User: The target is acyl carrier protein from Pontibacter: MADPRTTLYKEVINLVSRLKAIAPHKLSGPKGLWENGMDIVDVVDIILAVEKKFDVVIPDEVPVYSIDDLVNYLQLRRAS

The starting design is a 72-residue minibinder: MSPGERRELEEEAAPAWREFLAVYKRIKRSLYEAVAAGASEEEIARIKQDFREGGRDLNRRMAYYYARLNPQ

Structure prediction before any mutation:
Amino acid sequence: MADPRTTLYKEVINLVSRLKAIAPHKLSGPKGLWENGMDIVDVVDIILAVEKKFDVVIPDEVPVYSIDDLVNYLQLRRAS
Amino acid sequence: MSPGERRELEEEAAPAWREFLAVYKRIKRSLYEAVAAGASEEEIARIKQDFREGGRDLNRRMAYYYARLNPQ
Repeated sequence: MADPRTTLYKEVINLVSRLKAIAPHKLSGPKGLWENGMDIVDVVDIILAVEKKFDVVIPDEVPVYSIDDLVNYLQLRRAS
Repeated sequence: MSPGERRELEEEAAPAWREFLAVYKRIKRSLYEAVAAGASEEEIARIKQDFREGGRDLNRRMAYYYARLNPQ
């Protein structure tokens, strides 16, 4: 039985993996997006794709350095 | 790294983070406006490429400070 955060984490990883052609295992763990060779435009692309998939708006004030940052925000939006 | 060394590094990085947030907002707004205006995929790609080229130095600085603040 997978918990909701683990399911969401995997959904975001798969989205980013398909969007940027990065193997999912390279996205797993605490590493930041820049450690995977992404640049600022890549981060914006990922944020926009996440907003579309999950029907949310991520505020400009929320810096996104990692998949965990995205998942944390998505969980916050679901709880509110 | 000691807490004092981390604070000094964060202060050193602060101008880059401030510039990053400003550029990030411009990119996000430009892409939203282009999509709302019905821009083609080719036009969106051109906008992105322009930002990549104009932001190479900032991106290098961001990657440097992120790695320094989050060592393996």

Where do they meet?

Model: Two binder helices cover a hydrophobic patch on the target that includes Trp34, Ile40, Val41, Val44, Ile47 and Leu48. Around it lie the target's acidic Asp39, Asp42, Asp45 and Glu51, and a loop running from Ile58 to Ser66. All structures here are computed, so every effect on binding is a prediction, not a measurement.

User: Take the best design so far as the parent each time. Binder Ala63, in helix 2, rests against target Trp34. What does Ala63→Tyr do?

Model: The modelled interface is essentially unchanged, so the starting design remains the parent. Tyrosine still meets Trp34, and its ring finds no additional partner.

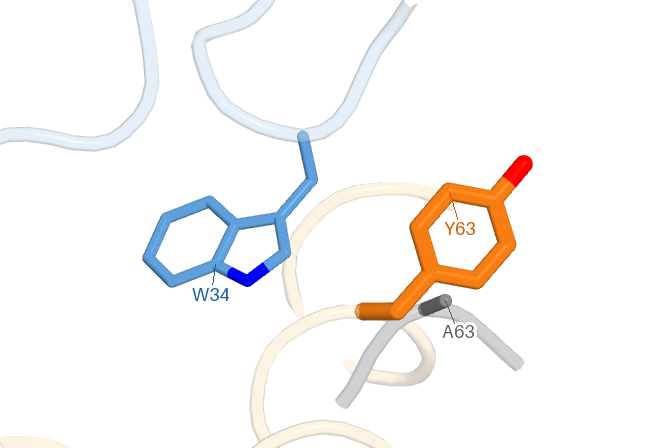
Ala63→Tyr beside target Trp34, with the old side chain gray, the new one orange and the target blue. In every panel, a dashed line is a polar contact in that particular model; the text counts only contacts that most of the models share.

User: Binder Leu31, in helix 1, only grazes target Asp45. How does Leu31→Phe fare?

Model: It scores level with the parent. The ring reaches target Val44 and Leu48, but this extra hydrophobic contact brings no evident benefit.

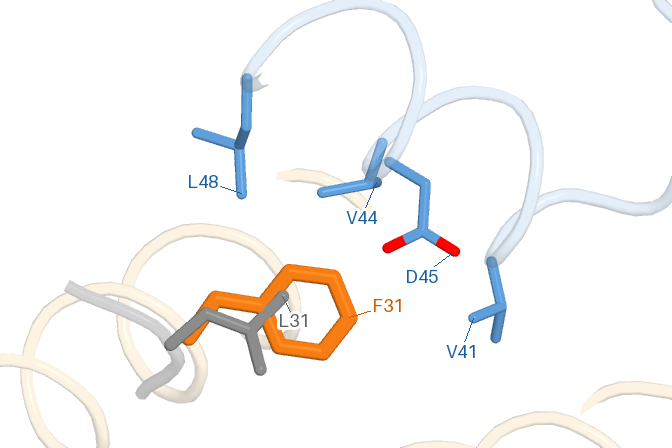
Leu31→Phe with target Val41, Val44, Asp45 and Leu48.

User: Next door, binder Tyr32 lies against target Leu48. What about Tyr32→Trp?

Model: The score hardly moves. Tryptophan has no lasting contact with the target, which suggests that the tyrosine's packing contributes little.

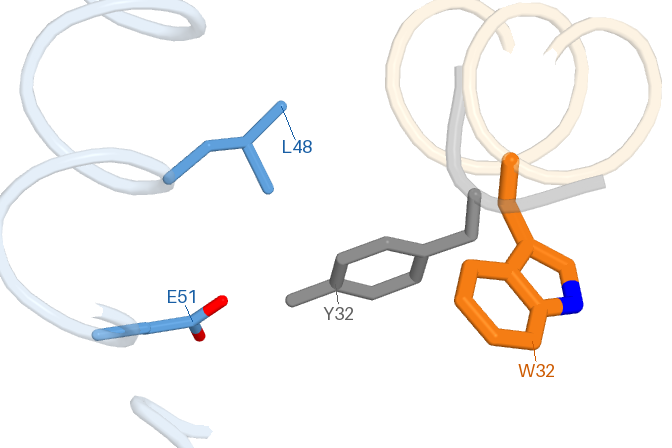
Tyr32→Trp with target Leu48 and Glu51.

User: Binder Asp50, in helix 2, makes no consistent contact with the target. Does Asp50→Glu matter?

Model: The design is comparable to the parent. Glutamate keeps the charge and, although longer, does not engage the target either.

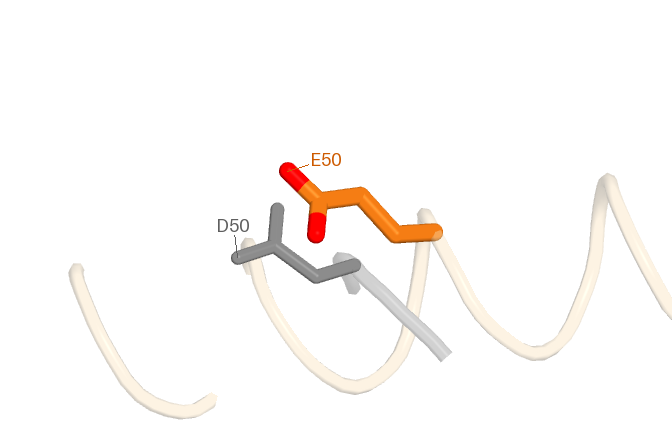
Asp50→Glu, with no target residue near enough to draw.

User: Gln72, in the binder's terminal loop, brushes target Lys31. What happens with Gln72→Tyr?

Model: The modelled interface holds steady. Tyrosine only skims target Pro30 and Lys31. Elsewhere, binder Tyr66 loses its hydrogen bond to the backbone of target Gly32, at no apparent net cost.

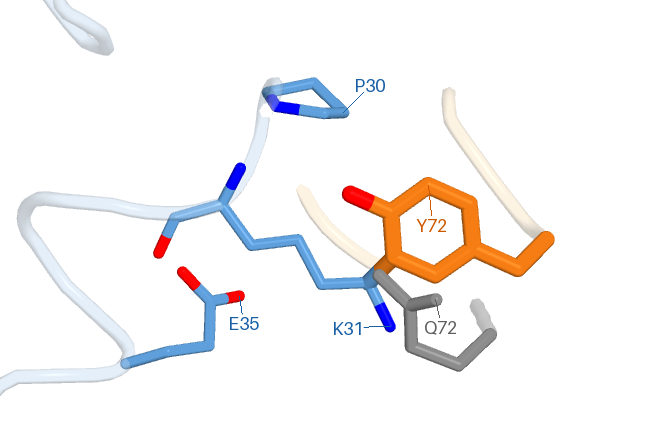
Gln72→Tyr with target Pro30, Lys31 and Glu35.

User: Binder Lys25, in helix 1, leans on Asp60 in the target's loop. And Lys25→Gln?

Model: It is neither superior nor inferior by the score. Glutamine stays against Asp60 and hydrogen-bonds to it, so a positive charge seems dispensable here.

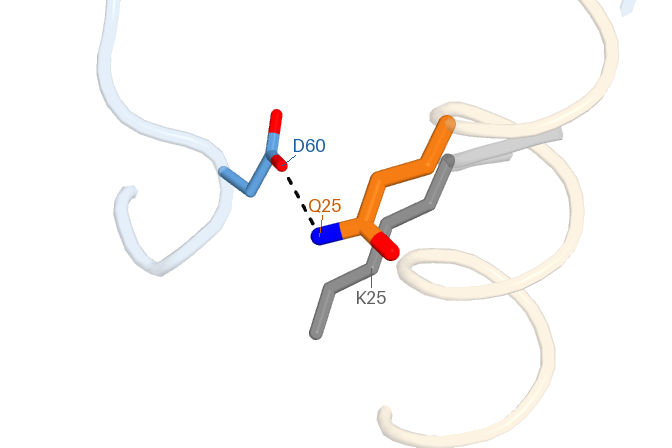
Lys25→Gln beside target Asp60.

User: Back at binder Tyr32, which touches target Leu48, what does Tyr32→Asn give?

Model: About the same score as the parent. The small, polar asparagine scarcely reaches Leu48. With both a larger and a smaller replacement tolerated, this position probably carries little of the interface.

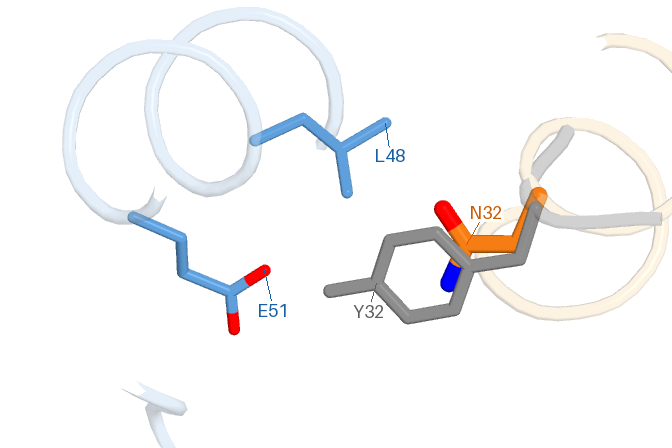
Tyr32→Asn with target Leu48 and Glu51.

User: Binder Asn59, in helix 2, sits against target Asp39 and hydrogen-bonds to target Trp34 and the backbone of Ile40. How does Asn59→Asp compare?

Model: The modelled interface improves, and this design becomes the parent. Aspartate keeps those contacts and also packs against Trp34 and Ile40. A charged carboxylate is likely a better acceptor for the indole and backbone NH groups than a neutral amide. That apparently outweighs both the like charge of nearby Asp39 and the loss of binder Tyr66's hydrogen bond to the backbone of target Gly32.

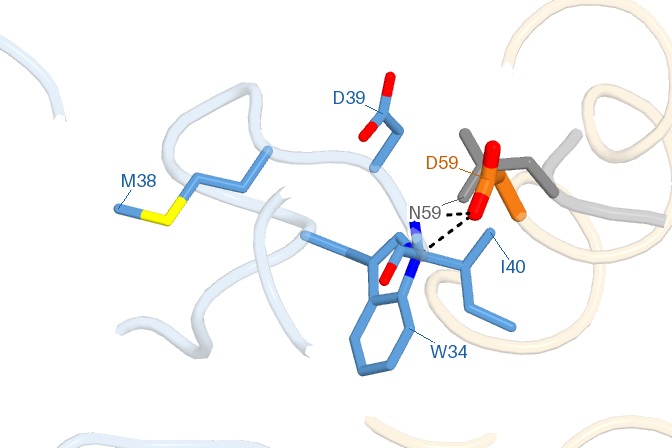
Asn59→Asp with target Trp34, Met38, Asp39 and Ile40.

User: Binder Lys48, also in helix 2, touches target Val41 and forms a salt bridge with Asp45. What follows from Lys48→Leu?

Model: There is no appreciable change, so the mutation is not kept. Leucine retains Val41 but gives up the salt bridge. Binder Trp17 and Phe20 gain contacts with target valines, while binder Lys25, Ile27 and Asp59 lose some packing, and these shifts may offset one another.

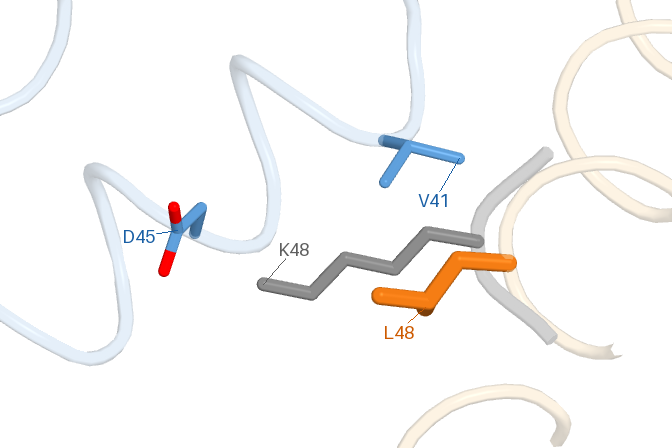
Lys48→Leu with target Val41 and Asp45.

User: Binder Leu58, in helix 2, just reaches target Ile40. What about Leu58→Ala?

Model: This design ties with the parent. Alanine falls out of contact, and binder Tyr66 leaves target Glu35. Neither contact seems to count for much.

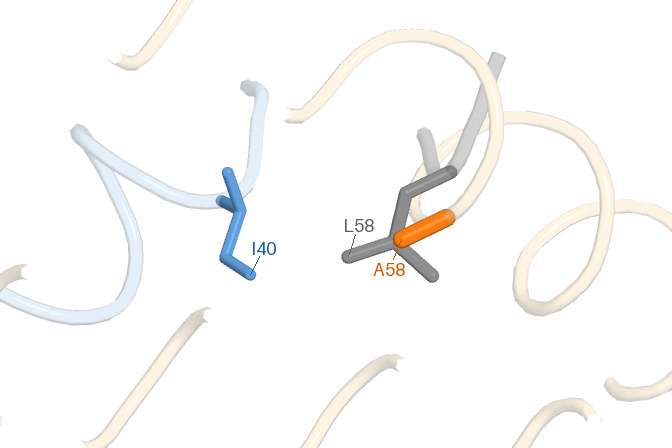
Leu58→Ala near target Ile40.

User: With binder Lys25 still resting on target Asp60, how does Lys25→Arg do?

Model: The score stays much as it is. Arginine forms a salt bridge with Asp60, and binder Phe20, Leu21 and Tyr66 pick up target Val43, Asp60 and Ser66, respectively. Lysine, glutamine and arginine all serve alike, perhaps because water competes for polar interactions here.

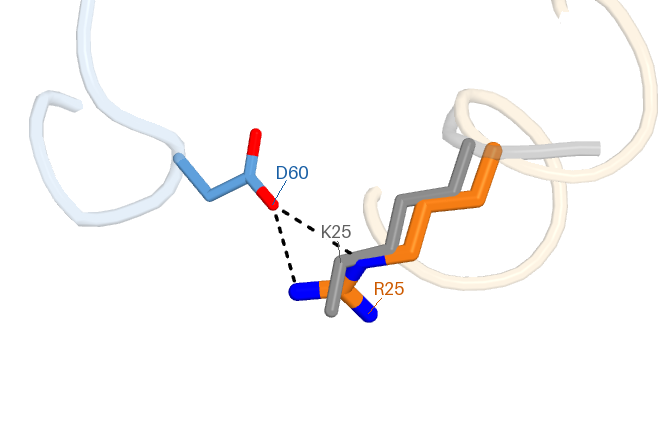
Lys25→Arg beside target Asp60.

User: Binder Phe20, in helix 1, lies against target Trp34 and Ile40. What is the effect of Phe20→Val?

Model: The modelled interface deteriorates, and phenylalanine stays. Valine touches the same residues, and binder Ile27 even gains target Val41, so the contact partners alone do not explain it. Valine plausibly fills the space less fully, and its branching near the backbone is less suited to a helix.

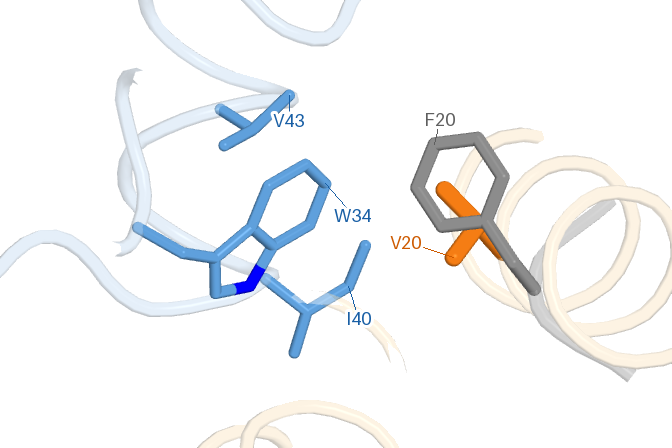
Phe20→Val with target Trp34, Ile40 and Val43.

User: Binder Met62, in helix 2, contacts target Trp34 and Tyr65. And Met62→Trp?

Model: It comes out even with the parent. Tryptophan keeps Trp34 but not Tyr65. Binder Trp17 also loses Tyr65 and binder Tyr66 loses target Glu35, while binder Leu21 gains target Asp60 and Glu61. The bulk seems merely to redistribute the packing.

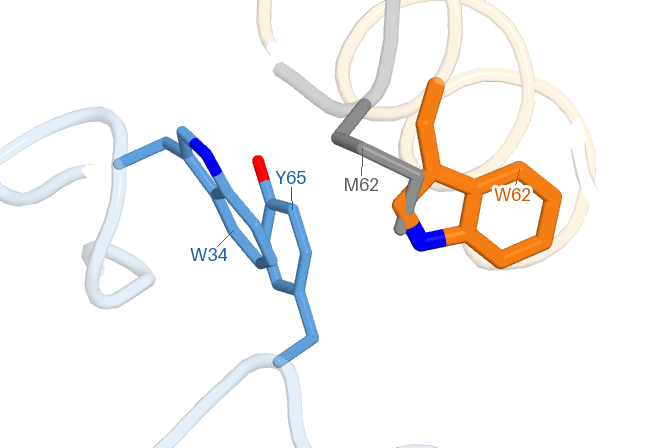
Met62→Trp with target Trp34 and Tyr65.

User: Binder Tyr24, in helix 1, rests on target Val44 and Ile47. What does Tyr24→Arg do?

Model: The design is far superior by the score and becomes the parent, now carrying Arg24 and Asp59. Arginine gives up Val44, keeps Ile47 and hydrogen-bonds to the backbone of target Pro59, Asp60 and Val62. Binder Phe20 also gains target Val43, while binder Tyr66 loses target Glu35. The likely reason is that arginine's long stem preserves hydrophobic packing while its guanidinium group serves several loop carbonyls at once, which a tyrosine hydroxyl cannot do. Positive charge should also suit this acidic surface.

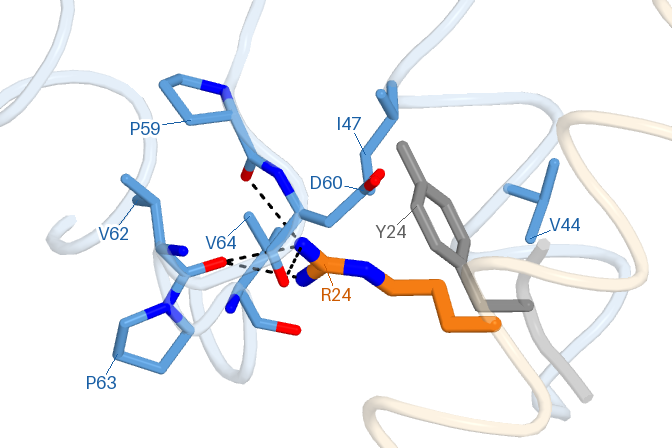
Tyr24→Arg with target Val44, Ile47 and loop residues including Pro59, Asp60 and Val62.

User: In this parent, binder Ala63 still meets target Trp34. How about Ala63→Ile?

Model: That design is inferior by the score, so alanine remains. Isoleucine keeps Trp34 and binder Tyr66 regains target Glu35, which leaves the decline unexplained. Size alone is an unlikely cause, since tyrosine is tolerated in the starting design. Isoleucine's branching close to the backbone may fit this helical site poorly.

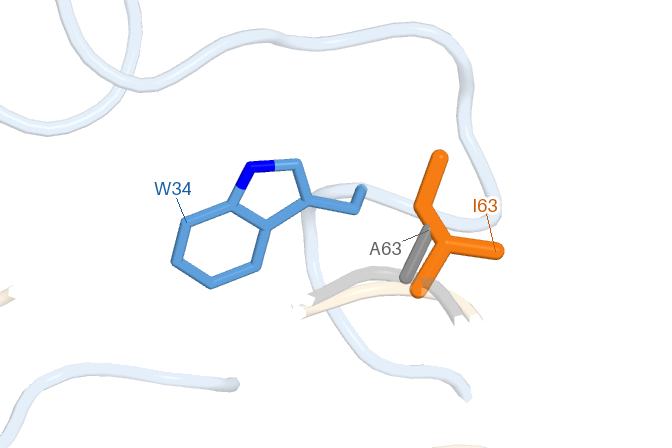
Ala63→Ile beside target Trp34.

User: Binder Trp17, in helix 1, packs against target Tyr65. What comes of Trp17→Ala?

Model: The modelled interface improves, and Ala17 joins the parent. Alanine hardly reaches Tyr65, but binder Arg24 now meets target Ile40 and binder Tyr66 meets target Trp34, while binder Phe20 loses target Val43. Removing the bulky ring may let the helices settle more comfortably on the patch.

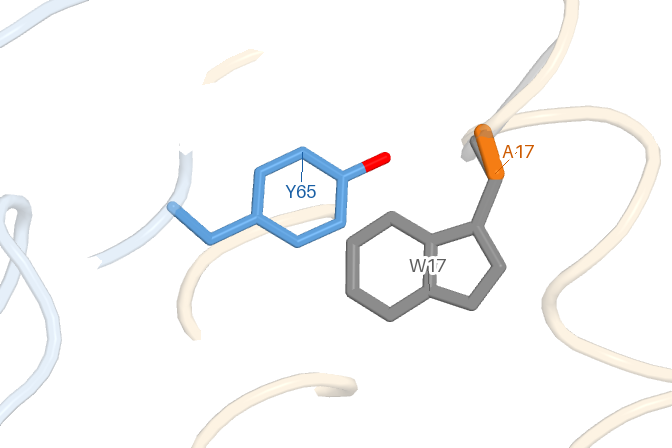
Trp17→Ala near target Tyr65.

User: Binder Asp59 nestles among target Trp34, Asp39 and Ile40, hydrogen-bonding to Trp34 and the Ile40 backbone. What about Asp59→Thr?

Model: Here the modelled interface deteriorates, so aspartate is retained. Threonine keeps Asp39 and the backbone bond, but loses the bond to Trp34 and the packing against Trp34 and Ile40. New contacts from binder Arg24 to target Val44, and from binder Tyr32 to target Leu48 and Glu51, do not compensate. Engaging Trp34 appears to matter more than relieving the repulsion from Asp39.

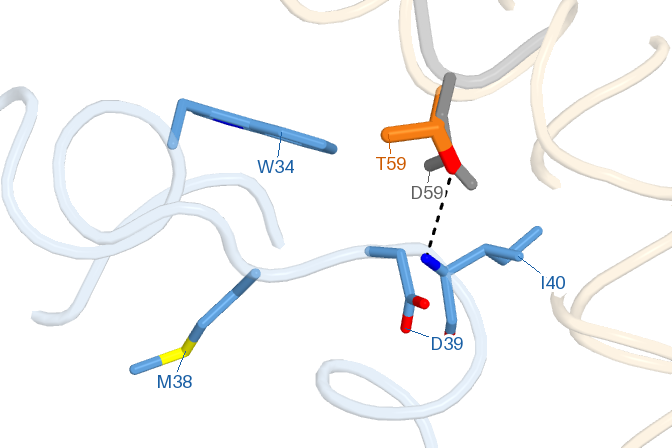
Asp59→Thr with target Trp34, Met38, Asp39 and Ile40.

User: Binder Arg24 lies along target Ile40 and Ile47 and bonds to the backbone of Pro59, Asp60 and Val62. How does Arg24→Gln fare?

Model: By the score it is inferior, and arginine stays. Glutamine retains only Ile47, probably being too short to bridge to the loop carbonyls. Binder Leu21 gains target Pro63, and binder Lys28 bonds to the backbone of target Ile58, without making up the difference.

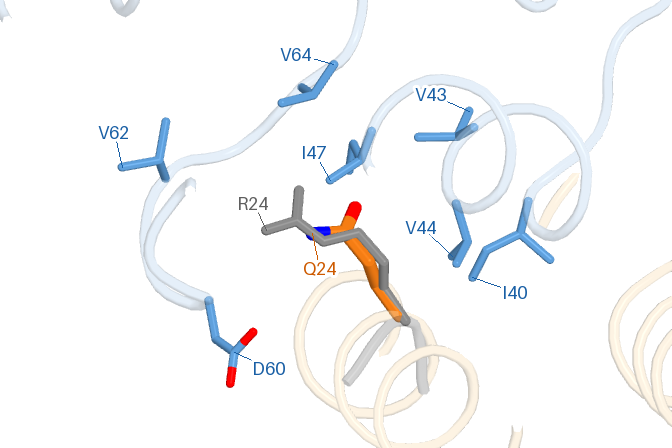
Arg24→Gln with target residues including Ile40, Ile47, Asp60 and Val62.

User: Binder Phe51, in helix 2, makes glancing contact with target Val41. Does Phe51→Tyr change anything?

Model: The design is on a par with the parent and is not carried forward. Tyrosine touches Val41 just as lightly, and its hydroxyl finds no partner on the target.

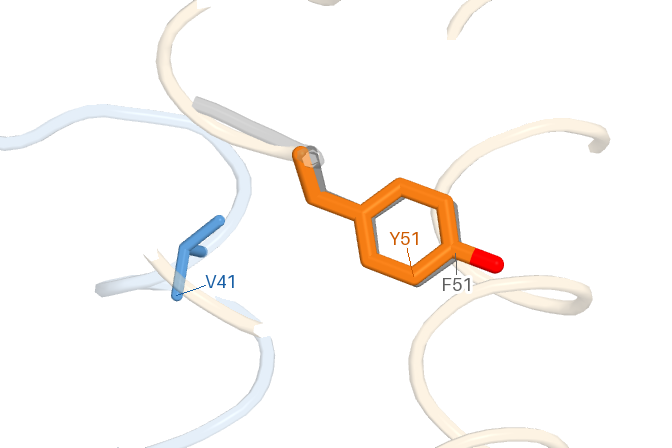
Phe51→Tyr near target Val41.

User: Which design is best overall?

Model: The one combining Trp17→Ala, Tyr24→Arg and Asn59→Asp. It is far superior to the start by the score, and its interface is predicted with confidence. Its sequence is: MSPGERRELEEEAAPAAREFLAVRKRIKRSLYEAVAAGASEEEIARIKQDFREGGRDLDRRMAYYYARLNPQ

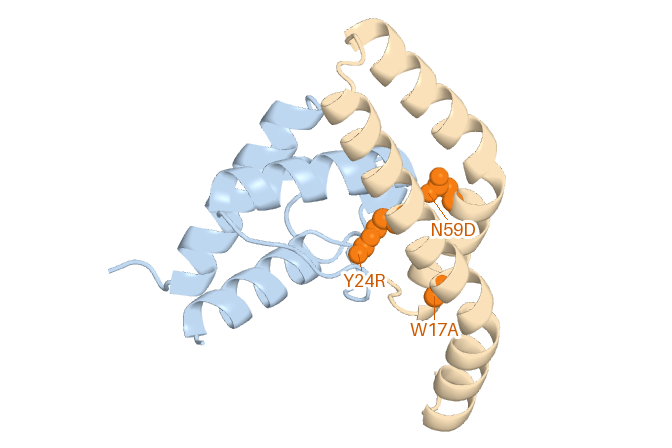
The whole final complex, with the target pale blue, the binder pale orange and the side chains that differ from the start as orange spheres.

User: So what does this target want from a binder?

Model: The predictions favor two polar anchors amid hydrophobic packing. One is arginine at binder position 24, running past target Ile40 and Ile47 to the loop's backbone carbonyls. The other is aspartate at binder position 59, accepting hydrogen bonds from target Trp34 and the Ile40 backbone. They also favor a large hydrophobic ring at binder position 20, against target Trp34, Ile40 and Tyr65, and a small residue at 17, while alanine suffices at 63.

Binder Ile27, Met62 and Tyr66 add packing, and binder Lys28, Lys48 and Arg52 pair with the target's surrounding acids. Of these, only positions 48 and 62 are varied, and each tolerates its replacement. The mutations at binder positions 25, 31, 32, 50, 51, 58 and 72 make little difference, even when they add a contact.

For predicted binding, avoid tryptophan at 17, valine at 20, isoleucine at 63, and side chains at 24 or 59 that cannot make the anchoring hydrogen bonds.